An antibody Fv against Colletotrichum LSm6

The starting design was an antibody Fv modelled against the strands of U6 snRNA-associated Sm-like protein LSm6 from Colletotrichum. Its light chain covered a patch around an exposed phenylalanine, while its heavy chain gathered around an arginine. All structures and effects on binding here were computed, and none was measured.

Target sequence: MENGNISQGEGKDPSSFLSDIIGNPVTVKLNSGVVYKGELQSVDGYMNIALEKTEEYVNGVKRRAYGDAFVRGNNVMYISADS

Starting design: VH: DVQLQESGPSLVKPSQTLSLTCSVTGDSVTNFDWSWIRKFPGNRLEYMGYVLFSGSTEYNPSLKSRISITRDTSKNQYYLDLNSVTTEDTATYYCANGSLNYWGQGTLVTVSA VL: DIVLTQSPATLSVTPGNSVSLSCRASQSVIMALHWYQQKSHESPRLLIKFASSLYSGIPSRFSGSGSGTDFTLSINSVETEDFGMYFCQQKLEEITTFGGGTKLEIK

In silico complex, binder last:
């Protein structure tokens, strides 16, 4: 299984991509379909993710504003940098 | 600039329902998780549960049969009802946002005959 | 349920000295561990989030470390305003839990 389906440019390994986006806005999609948007505080090789200023979306509608959220890697479908 | 304030009785008799209100002001109106926490004599903290903006709740299993958390979004308030209290429910009760970085000042509720 | 055990229960320190407070989890919380301070007659104040991230406005003499099950809050050169209760909190699970607290008091 992929390491949480990291969205990255050609030629980067997953750990380099993740390092480059720490501190930046990201989107994290869960296997359940839930989406988190927040600033990436940290991430490990198992896709365990700490986010700041986090909002939860379900079917495009904001459902929760967490602030600080932790996402278990086994629930992550992908993480992508927001342009 | 987010402020939370607990209100309600300071004394409740055993077997009655403890009812508290949390009033929220400031930019917390964008925050959809609203929590209750209590601190017992001896400084033990217990997370009681939360309510989302939608009305969905999750409760600490130790309280599940006795607790109800509700909200009135038009008043920017949410509420705690704890049924069938005993002296073991004597504590300082706090309301807080979902990330627990904004807390009310706390209100002491004593359960005594 | 994840149990957090804080030690010591009470820590006496002379201002100017450094201290470390321990929080141990009954199972791994990865880095989903936060630290709070509560002074007398005040509500809890967030200090450290995600084991090691200093919260905005918290003095740099506070720092956090650890992962998995063993976590430490360090206070370098304790000031008189630092005395009070310290709690760790895990937020790995839907219903969060707190440690029993460490009381930091003047020696």
């Amino acid at each position: 299984m992929e390491n949480g389906n990291i969205s990255q440019g050609e030629g980067k390994d997953p750990s380099s991509f993740l390092s480059d986006i720490i501190g930046n806005p990201v989107t994290v999609k869960l296997n359940s379909g839930v989406v988190y948007k927040g600033e990436l505080q940290s991430v490990d090789g198992y896709m365990n993710i700490a986010l700041e200023k986090t909002e939860e979306y379900v079917n495009g509608v904001k459902r929760r504003a967490y602030g600080d959220a932790f996402v278990r890697g086994n629930n992550v479908m992908y993480i992508s940098a927001d342009s | 600039d987010v402020q939370l304030q607990e209100s309600g009785p300071s004394l409740v008799k055993p077997s009655q329902t403890l009812s508290l209100t949390c009033s929220v002001t400031g930019d917390s109106v964008t925050n959809f998780d609203w929590s209750w926490i209590r601190k017992f004599p001896g400084n033990r903290l217990e997370y009681m549960g939360y309510v989302l903006f939608s009305g969905s709740t999750e409760y600490n299993p130790s309280l599940k049969s006795r607790i109800s958390i509700t909200r009135d979004t038009s008043k920017n308030q949410y509420y705690l009802d704890l049924n069938s209290v005993t002296t073991e429910d004597t504590a300082t009760y706090y309301c807080a946002n979902g990330s627990l970085n904004y807390w009310g000042q706390g209100t002491l509720v004593t359960v005594s005959a | 349920d994840i149990v957090l055990t804080q030690s010591p229960a009470t820590l006496s320190v002379t201002p100017g000295n450094s201290v470390s407070l321990s929080c141990r989890a009954s199972q791994s919380v990865i880095m989903a561990l936060h630290w709070y301070q509560q002074k007398s007659h005040e509500s809890p104040r967030l200090l450290i989030k995600f084991a090691s991230s200093l919260y905005s406005g918290i003095p740099s003499r506070f720092s956090g470390s650890g992962s998995g099950t063993d976590f430490t809050l360090s206070i370098n050169s304790v000031e008189t305003e630092d005395f009070g209760m310290y709690f760790c909190q895990q937020k790995l699970e839907e219903i969060t839990t707190f440690g029993g607290g460490t009381k930091l008091e003047i020696k």

Numbering runs sequentially along each chain. A script chose the edits, and each round was built on and compared with the best design so far, called the reference.

The first round made heavy-chain F32I + light-chain I30L. F32 had grazed target A65, and I30 had rested on target N48 and F70. The predicted outcome was a loss of affinity. No reliable pose emerged, so contacts could not explain why such mild edits fared poorly.

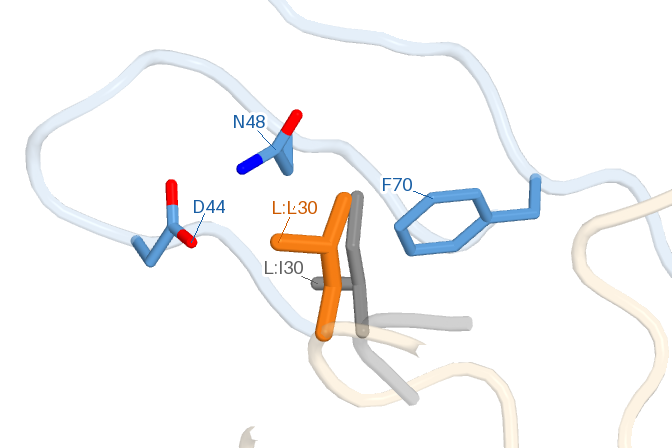
Light-chain I30L is shown near target D44, N48 and F70, with the old side chain gray, the new one orange and target residues blue. Only one of the repeated predictions is pictured each time, with dashes for its possible hydrogen bonds; some don't hold up in repeat predictions, and the text doesn't count them.

Light-chain K49A + E94D altered two salt bridges, from K49 to target E52 and D68 and from E94 to target R64. Predicted binding fell far short of the reference, and the pose was uncertain. Alanine removes a charge and aspartate shortens one's reach, so either could have broken a pairing.

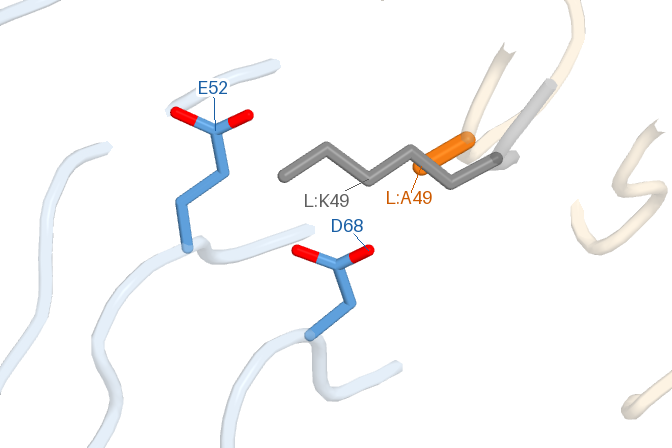
Light-chain K49A is shown with target E52 and D68.

Light-chain I30R + F50Q replaced two residues touching target F70, of which F50 also covered target Q41, A50, D68 and A69. The computed effect on binding was a large reduction. No dependable pose was found, but polar side chains plausibly suited this largely nonpolar patch poorly.

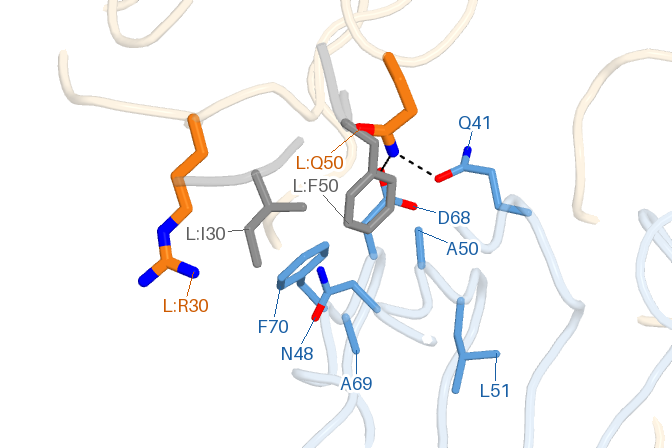
Light-chain I30R + F50Q is shown with target Q41, N48, A50 and F70.

Heavy-chain F53V + light-chain I30Y changed a phenylalanine with no steady contact and the isoleucine on target N48 and F70. The modelled hold on the target was stronger. V53 lay against target R64 and A65, while Y30 met target F70 and hydrogen-bonded to R72. Either closer fit may have helped, and both edits entered the reference.

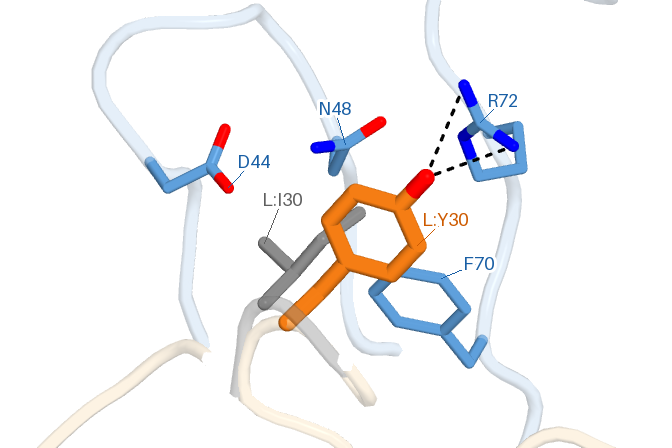
Light-chain I30Y is shown with target N48, F70 and R72.

Heavy-chain S54D + light-chain Y30K came next. S54 had shared a backbone hydrogen bond with target R63, and Y30 had engaged target F70 and R72. Predicted affinity worsened. D54 kept the backbone bond, but K30 touched target N48 and F70 without R72, perhaps because like charges repel.

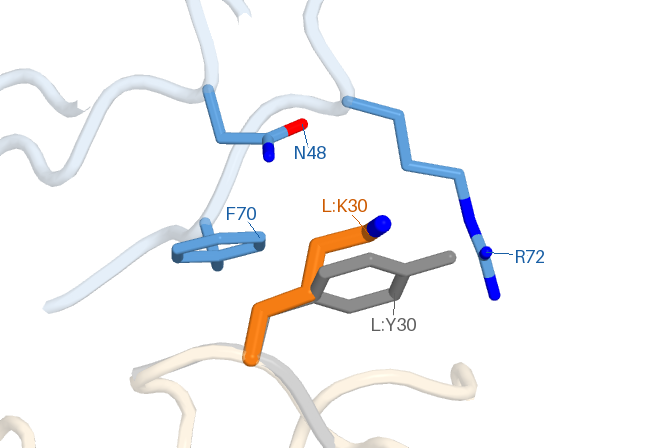
Light-chain Y30K is shown with target N48, F70 and R72.

In heavy-chain F32T + light-chain S53K, the outgoing residues had brushed target A65 and hydrogen-bonded to target Q41, respectively. The prediction was essentially no change in affinity. T32 settled against A65, and K53 kept the Q41 bond while adding a salt bridge to target E52. Exposed salt bridges often barely repay the water they displace, which may explain why the reference stood.

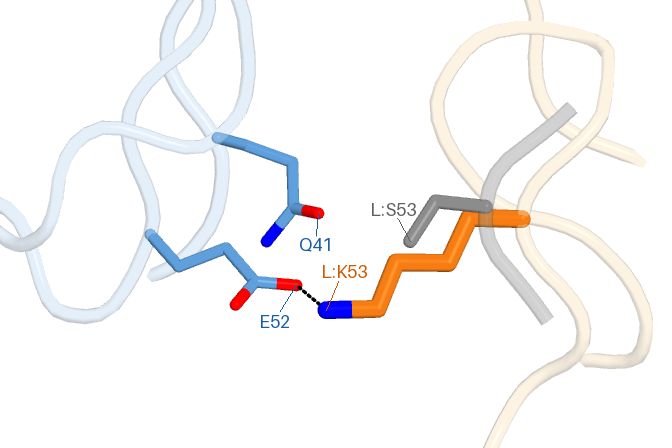
Light-chain S53K is shown with target Q41 and E52.

Light-chain Y30E + L92I changed two neighbors of target F70, including the tyrosine bonded to target R72. The variant greatly underperformed the reference in predicted binding. E30 still touched F70 and formed a salt bridge with R72, while I92 shifted from F70 to R72. Charge pairing apparently could not replace nonpolar cover over the ring.

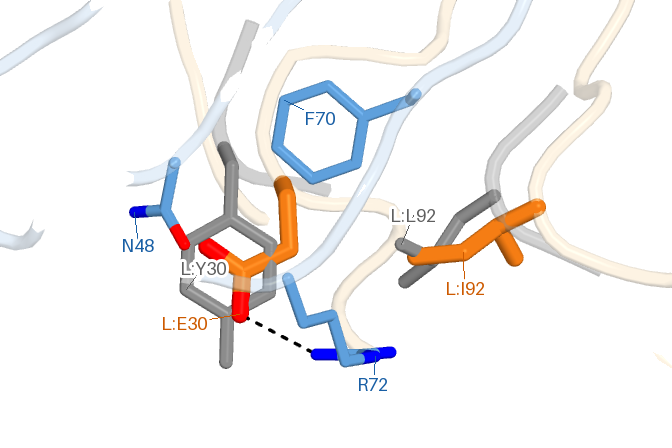
Light-chain Y30E + L92I is shown with target N48, F70 and R72.

Heavy-chain V53D + light-chain M31H replaced the valine on target R64 and A65 and a methionine lying across target V43, N48, I49 and F70. The computed effect was about neutral, leaving the reference in place. D53 made no steady contact, while H31 touched F70 and hydrogen-bonded to target S42. Either the changes offset each other or neither original residue was essential.

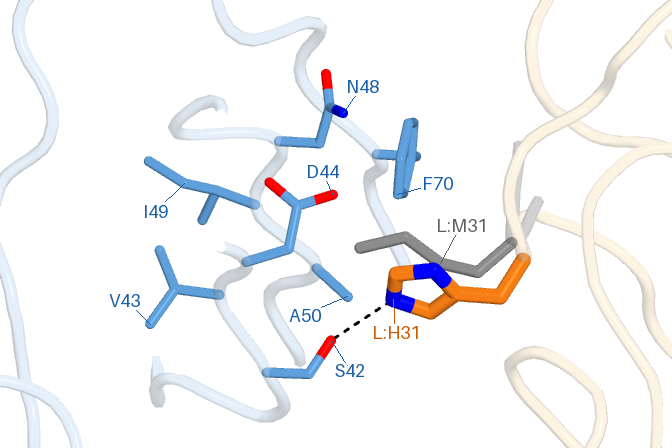
Light-chain M31H is shown with target S42, V43, N48, I49 and F70.

Heavy-chain F32Y + Y50K altered the ring skimming target A65 and a tyrosine hydrogen-bonded to target R64. The predicted hold was about unchanged, and neither edit was kept. Y32 remained peripheral. K50 put a positive charge near R64, but heavy-chain E58 gained a salt bridge to that arginine, possibly compensating.

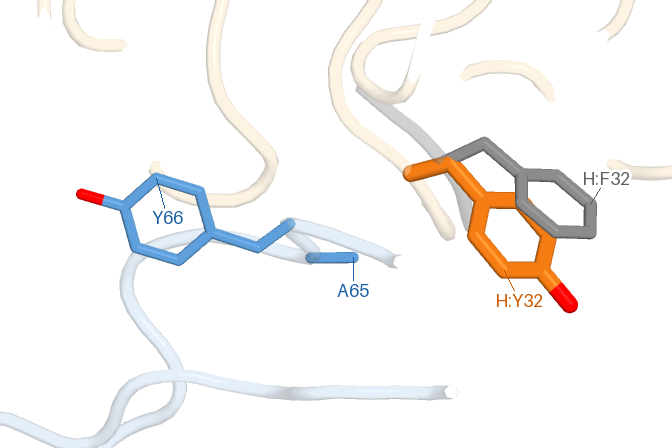
Heavy-chain F32Y is shown with target A65 and Y66.

Light-chain Y30F + A32R removed the hydroxyl from the tyrosine bonded to target R72 and enlarged an alanine lying against target F70. Predicted affinity worsened greatly, with no trustworthy pose. Arginine may have crowded the alanine's niche, although the cost of losing the hydroxyl was not isolated.

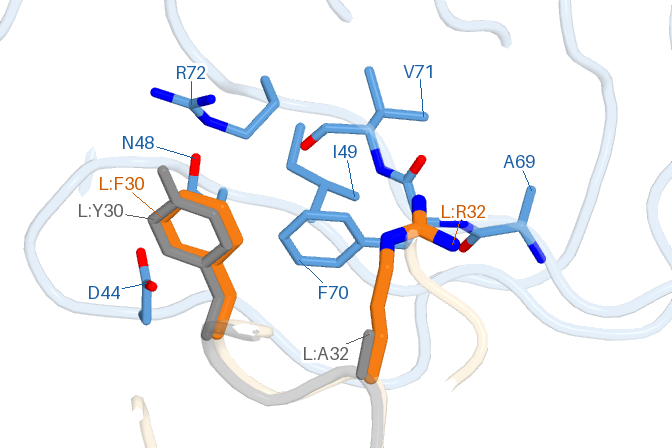
Light-chain Y30F + A32R, laid onto the reference pose, is shown with target N48, F70 and R72.

Heavy-chain F32V + light-chain F50Y changed the ring near target A65 and the ring covering target Q41, A50, D68 and A69. A loss of affinity was predicted. V32 stayed marginal, while Y50 hydrogen-bonded to the backbone of target L51 and A69. Accommodating that hydroxyl may have shifted the Fv, since heavy-chain L52 and S54 no longer nestled against target R63.

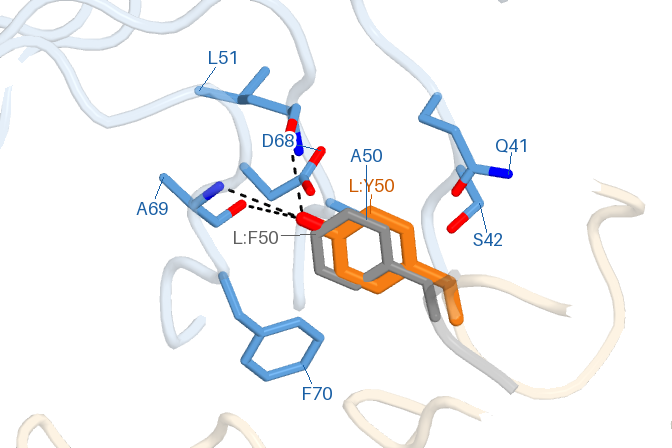
Light-chain F50Y is shown with target Q41, A50, L51, D68 and A69.

Light-chain M31P + A32Y replaced adjacent residues that both touched target F70. Modelled binding lagged far behind the reference. Without a credible pose the cause was uncertain, but proline could have distorted the loop and tyrosine could have overfilled the alanine's space.

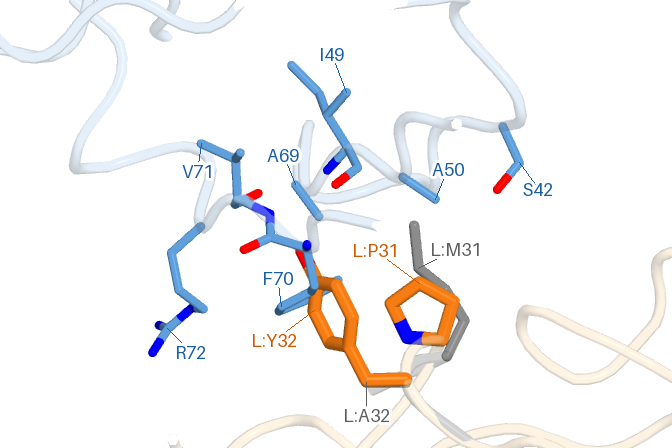
Light-chain M31P + A32Y, laid onto the reference pose, is shown with target I49, A50 and F70.

Light-chain A32Y + F50I enlarged the alanine on target F70 and shrank the ring spanning target Q41, A50, D68 and A69. The predicted effect was a reduction in binding. Y32 touched target A50 and F70 and bonded to the backbone of I49, but I50 retained only Q41 and A50. Redistributing the bulk seemingly left the strand near D68 uncovered.

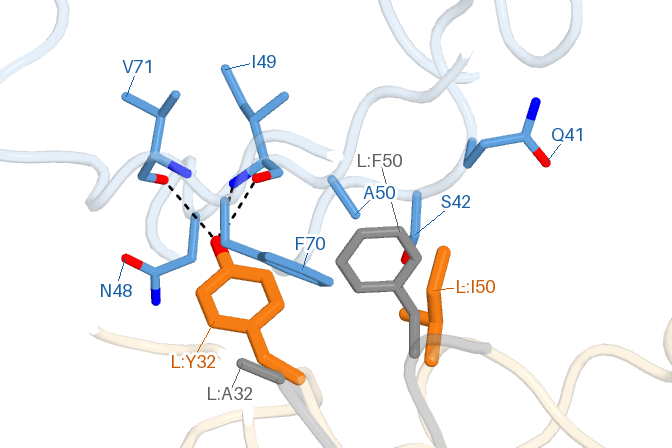
Light-chain A32Y + F50I is shown with target Q41, I49, A50 and F70.

Heavy-chain L52F + light-chain M31T changed the leucine on target R63 and R64 and the methionine reaching target V43, N48, I49 and F70. The computed hold was stronger, and both edits were carried forward. F52 lay on the same arginines, heavy-chain V53 gained a backbone bond to R63, and T31 only grazed F70. An aromatic face may suit arginine well, though the threonine could also have contributed.

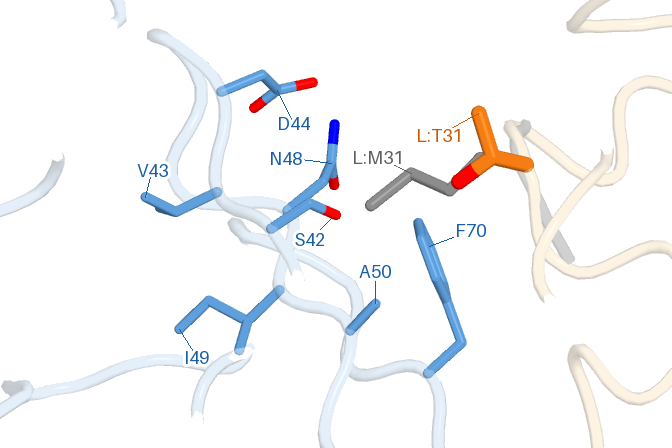
Light-chain M31T is shown with target V43, N48, I49 and F70.

Heavy-chain N31S + F32N altered two residues beside target A65, which N31 skimmed and F32 now leaned on. Predicted affinity improved, and this became the reference. Both new residues made only glancing contact with A65, and backbone bonds from heavy-chain D33 and S99 to the target disappeared. The contacts did not explain the gain.

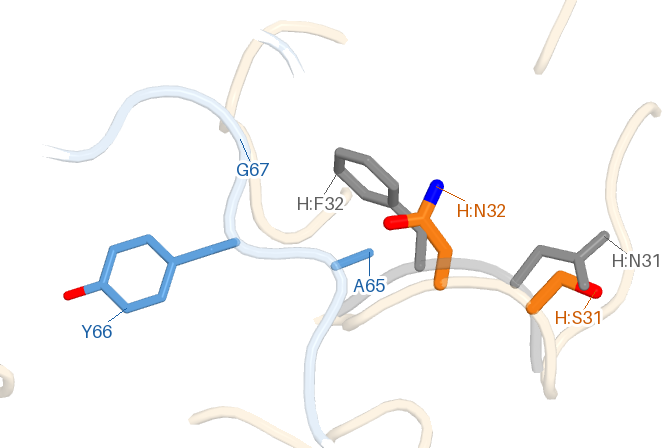
Heavy-chain N31S + F32N is shown with target A65, Y66 and G67.

Heavy-chain N32Y + light-chain Y30Q replaced the asparagine near target A65 and the tyrosine now spanning target N48, F70 and R72. The predicted outcome was a large loss of affinity. Y32 scarcely met the target, while Q30 touched F70 and hydrogen-bonded to N48 but missed R72. Since tyrosine at heavy-chain 32 had appeared in a neutral round, the lost light-chain ring was the likelier cause.

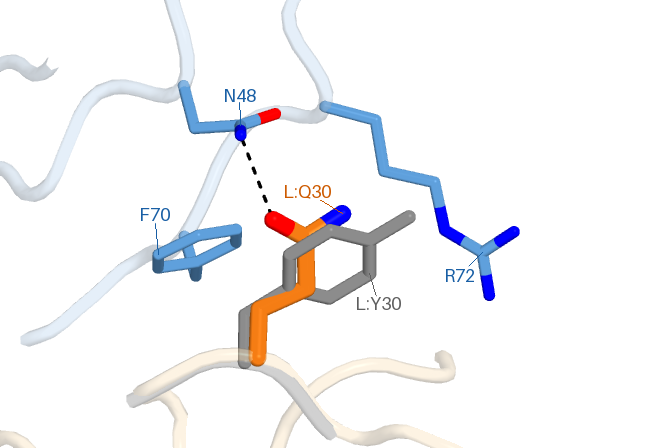
Light-chain Y30Q is shown with target N48, F70 and R72.

Heavy-chain N32T + F52L changed that asparagine beside target A65 and returned the ring on target R63 and R64 to leucine. The variant underperformed the reference in predicted binding. T32 hydrogen-bonded to the A65 backbone, and L52 still touched both arginines. This fitted a preference for an aromatic face there, without isolating it.

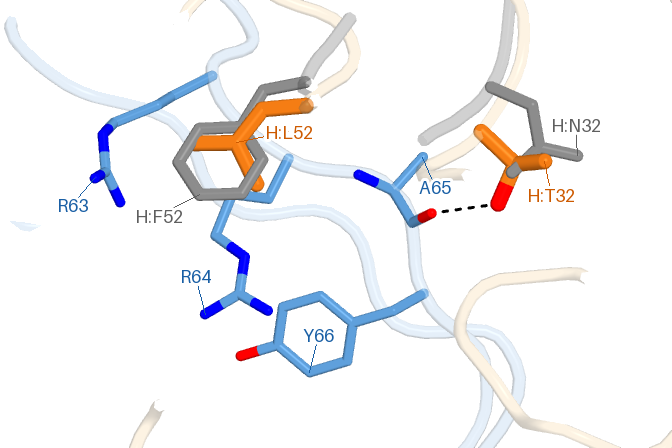
Heavy-chain N32T + F52L is shown with target R63, R64, A65 and Y66.

Heavy-chain V53L + light-chain F50L replaced the valine on target K62, R64 and A65 and the ring across target Q41, A50, L51, D68 and A69. The computed effect on binding was a large reduction. L53 lost A65 and the backbone bond to target R63, and L50 touched only target A50. Leucine probably could not match the ring's flat reach, though both edits shed contacts.

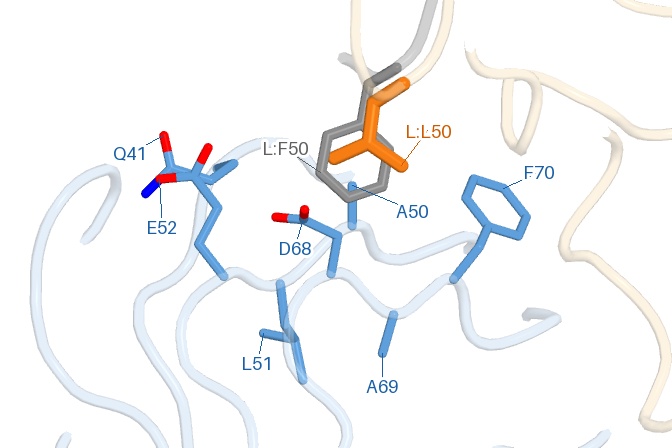
Light-chain F50L is shown with target Q41, A50, L51, D68 and A69.

The best design carried heavy-chain N31S + F32N + L52F + F53V and light-chain I30Y + M31T. It had a confidently modelled interface and was predicted to bind far better than the start.

Final design: VH: DVQLQESGPSLVKPSQTLSLTCSVTGDSVTSNDWSWIRKFPGNRLEYMGYVFVSGSTEYNPSLKSRISITRDTSKNQYYLDLNSVTTEDTATYYCANGSLNYWGQGTLVTVSA VL: DIVLTQSPATLSVTPGNSVSLSCRASQSVYTALHWYQQKSHESPRLLIKFASSLYSGIPSRFSGSGSGTDFTLSINSVETEDFGMYFCQQKLEEITTFGGGTKLEIK

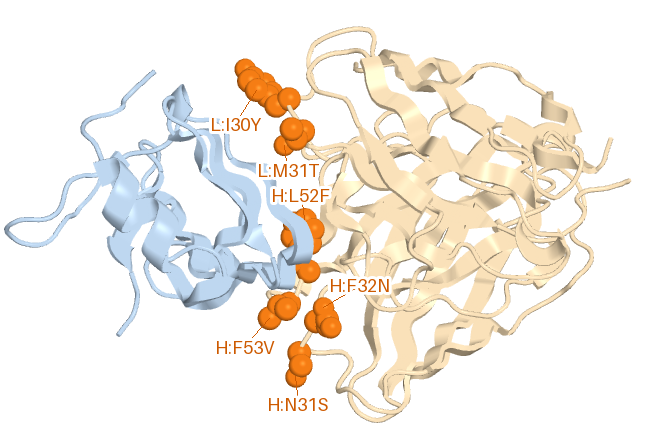
The final complex is shown with the target pale blue, the binder pale orange and side chains that differ from the start as orange spheres.

The predictions favored close, largely nonpolar cover around target F70: tyrosine at light-chain 30, a small alanine at 32 and leucine at 92. Beside these, they favored phenylalanine at light-chain 50 across target Q41, A50 and A69, and lysine at light-chain 49 between target E52 and D68. On the heavy chain, they favored D33 paired with target R64, an aromatic F52 over R63 and R64, and compact V53 and S54 bonded to the R63 backbone, with small polar residues at 31 and 32.

Every variant that enlarged light-chain A32, replaced light-chain F50 or put a charge or glutamine at light-chain 30 was predicted to bind worse, and new hydrogen bonds or salt bridges did not rescue those that formed them. Because edits came in pairs, these preferences remain inferences about individual positions.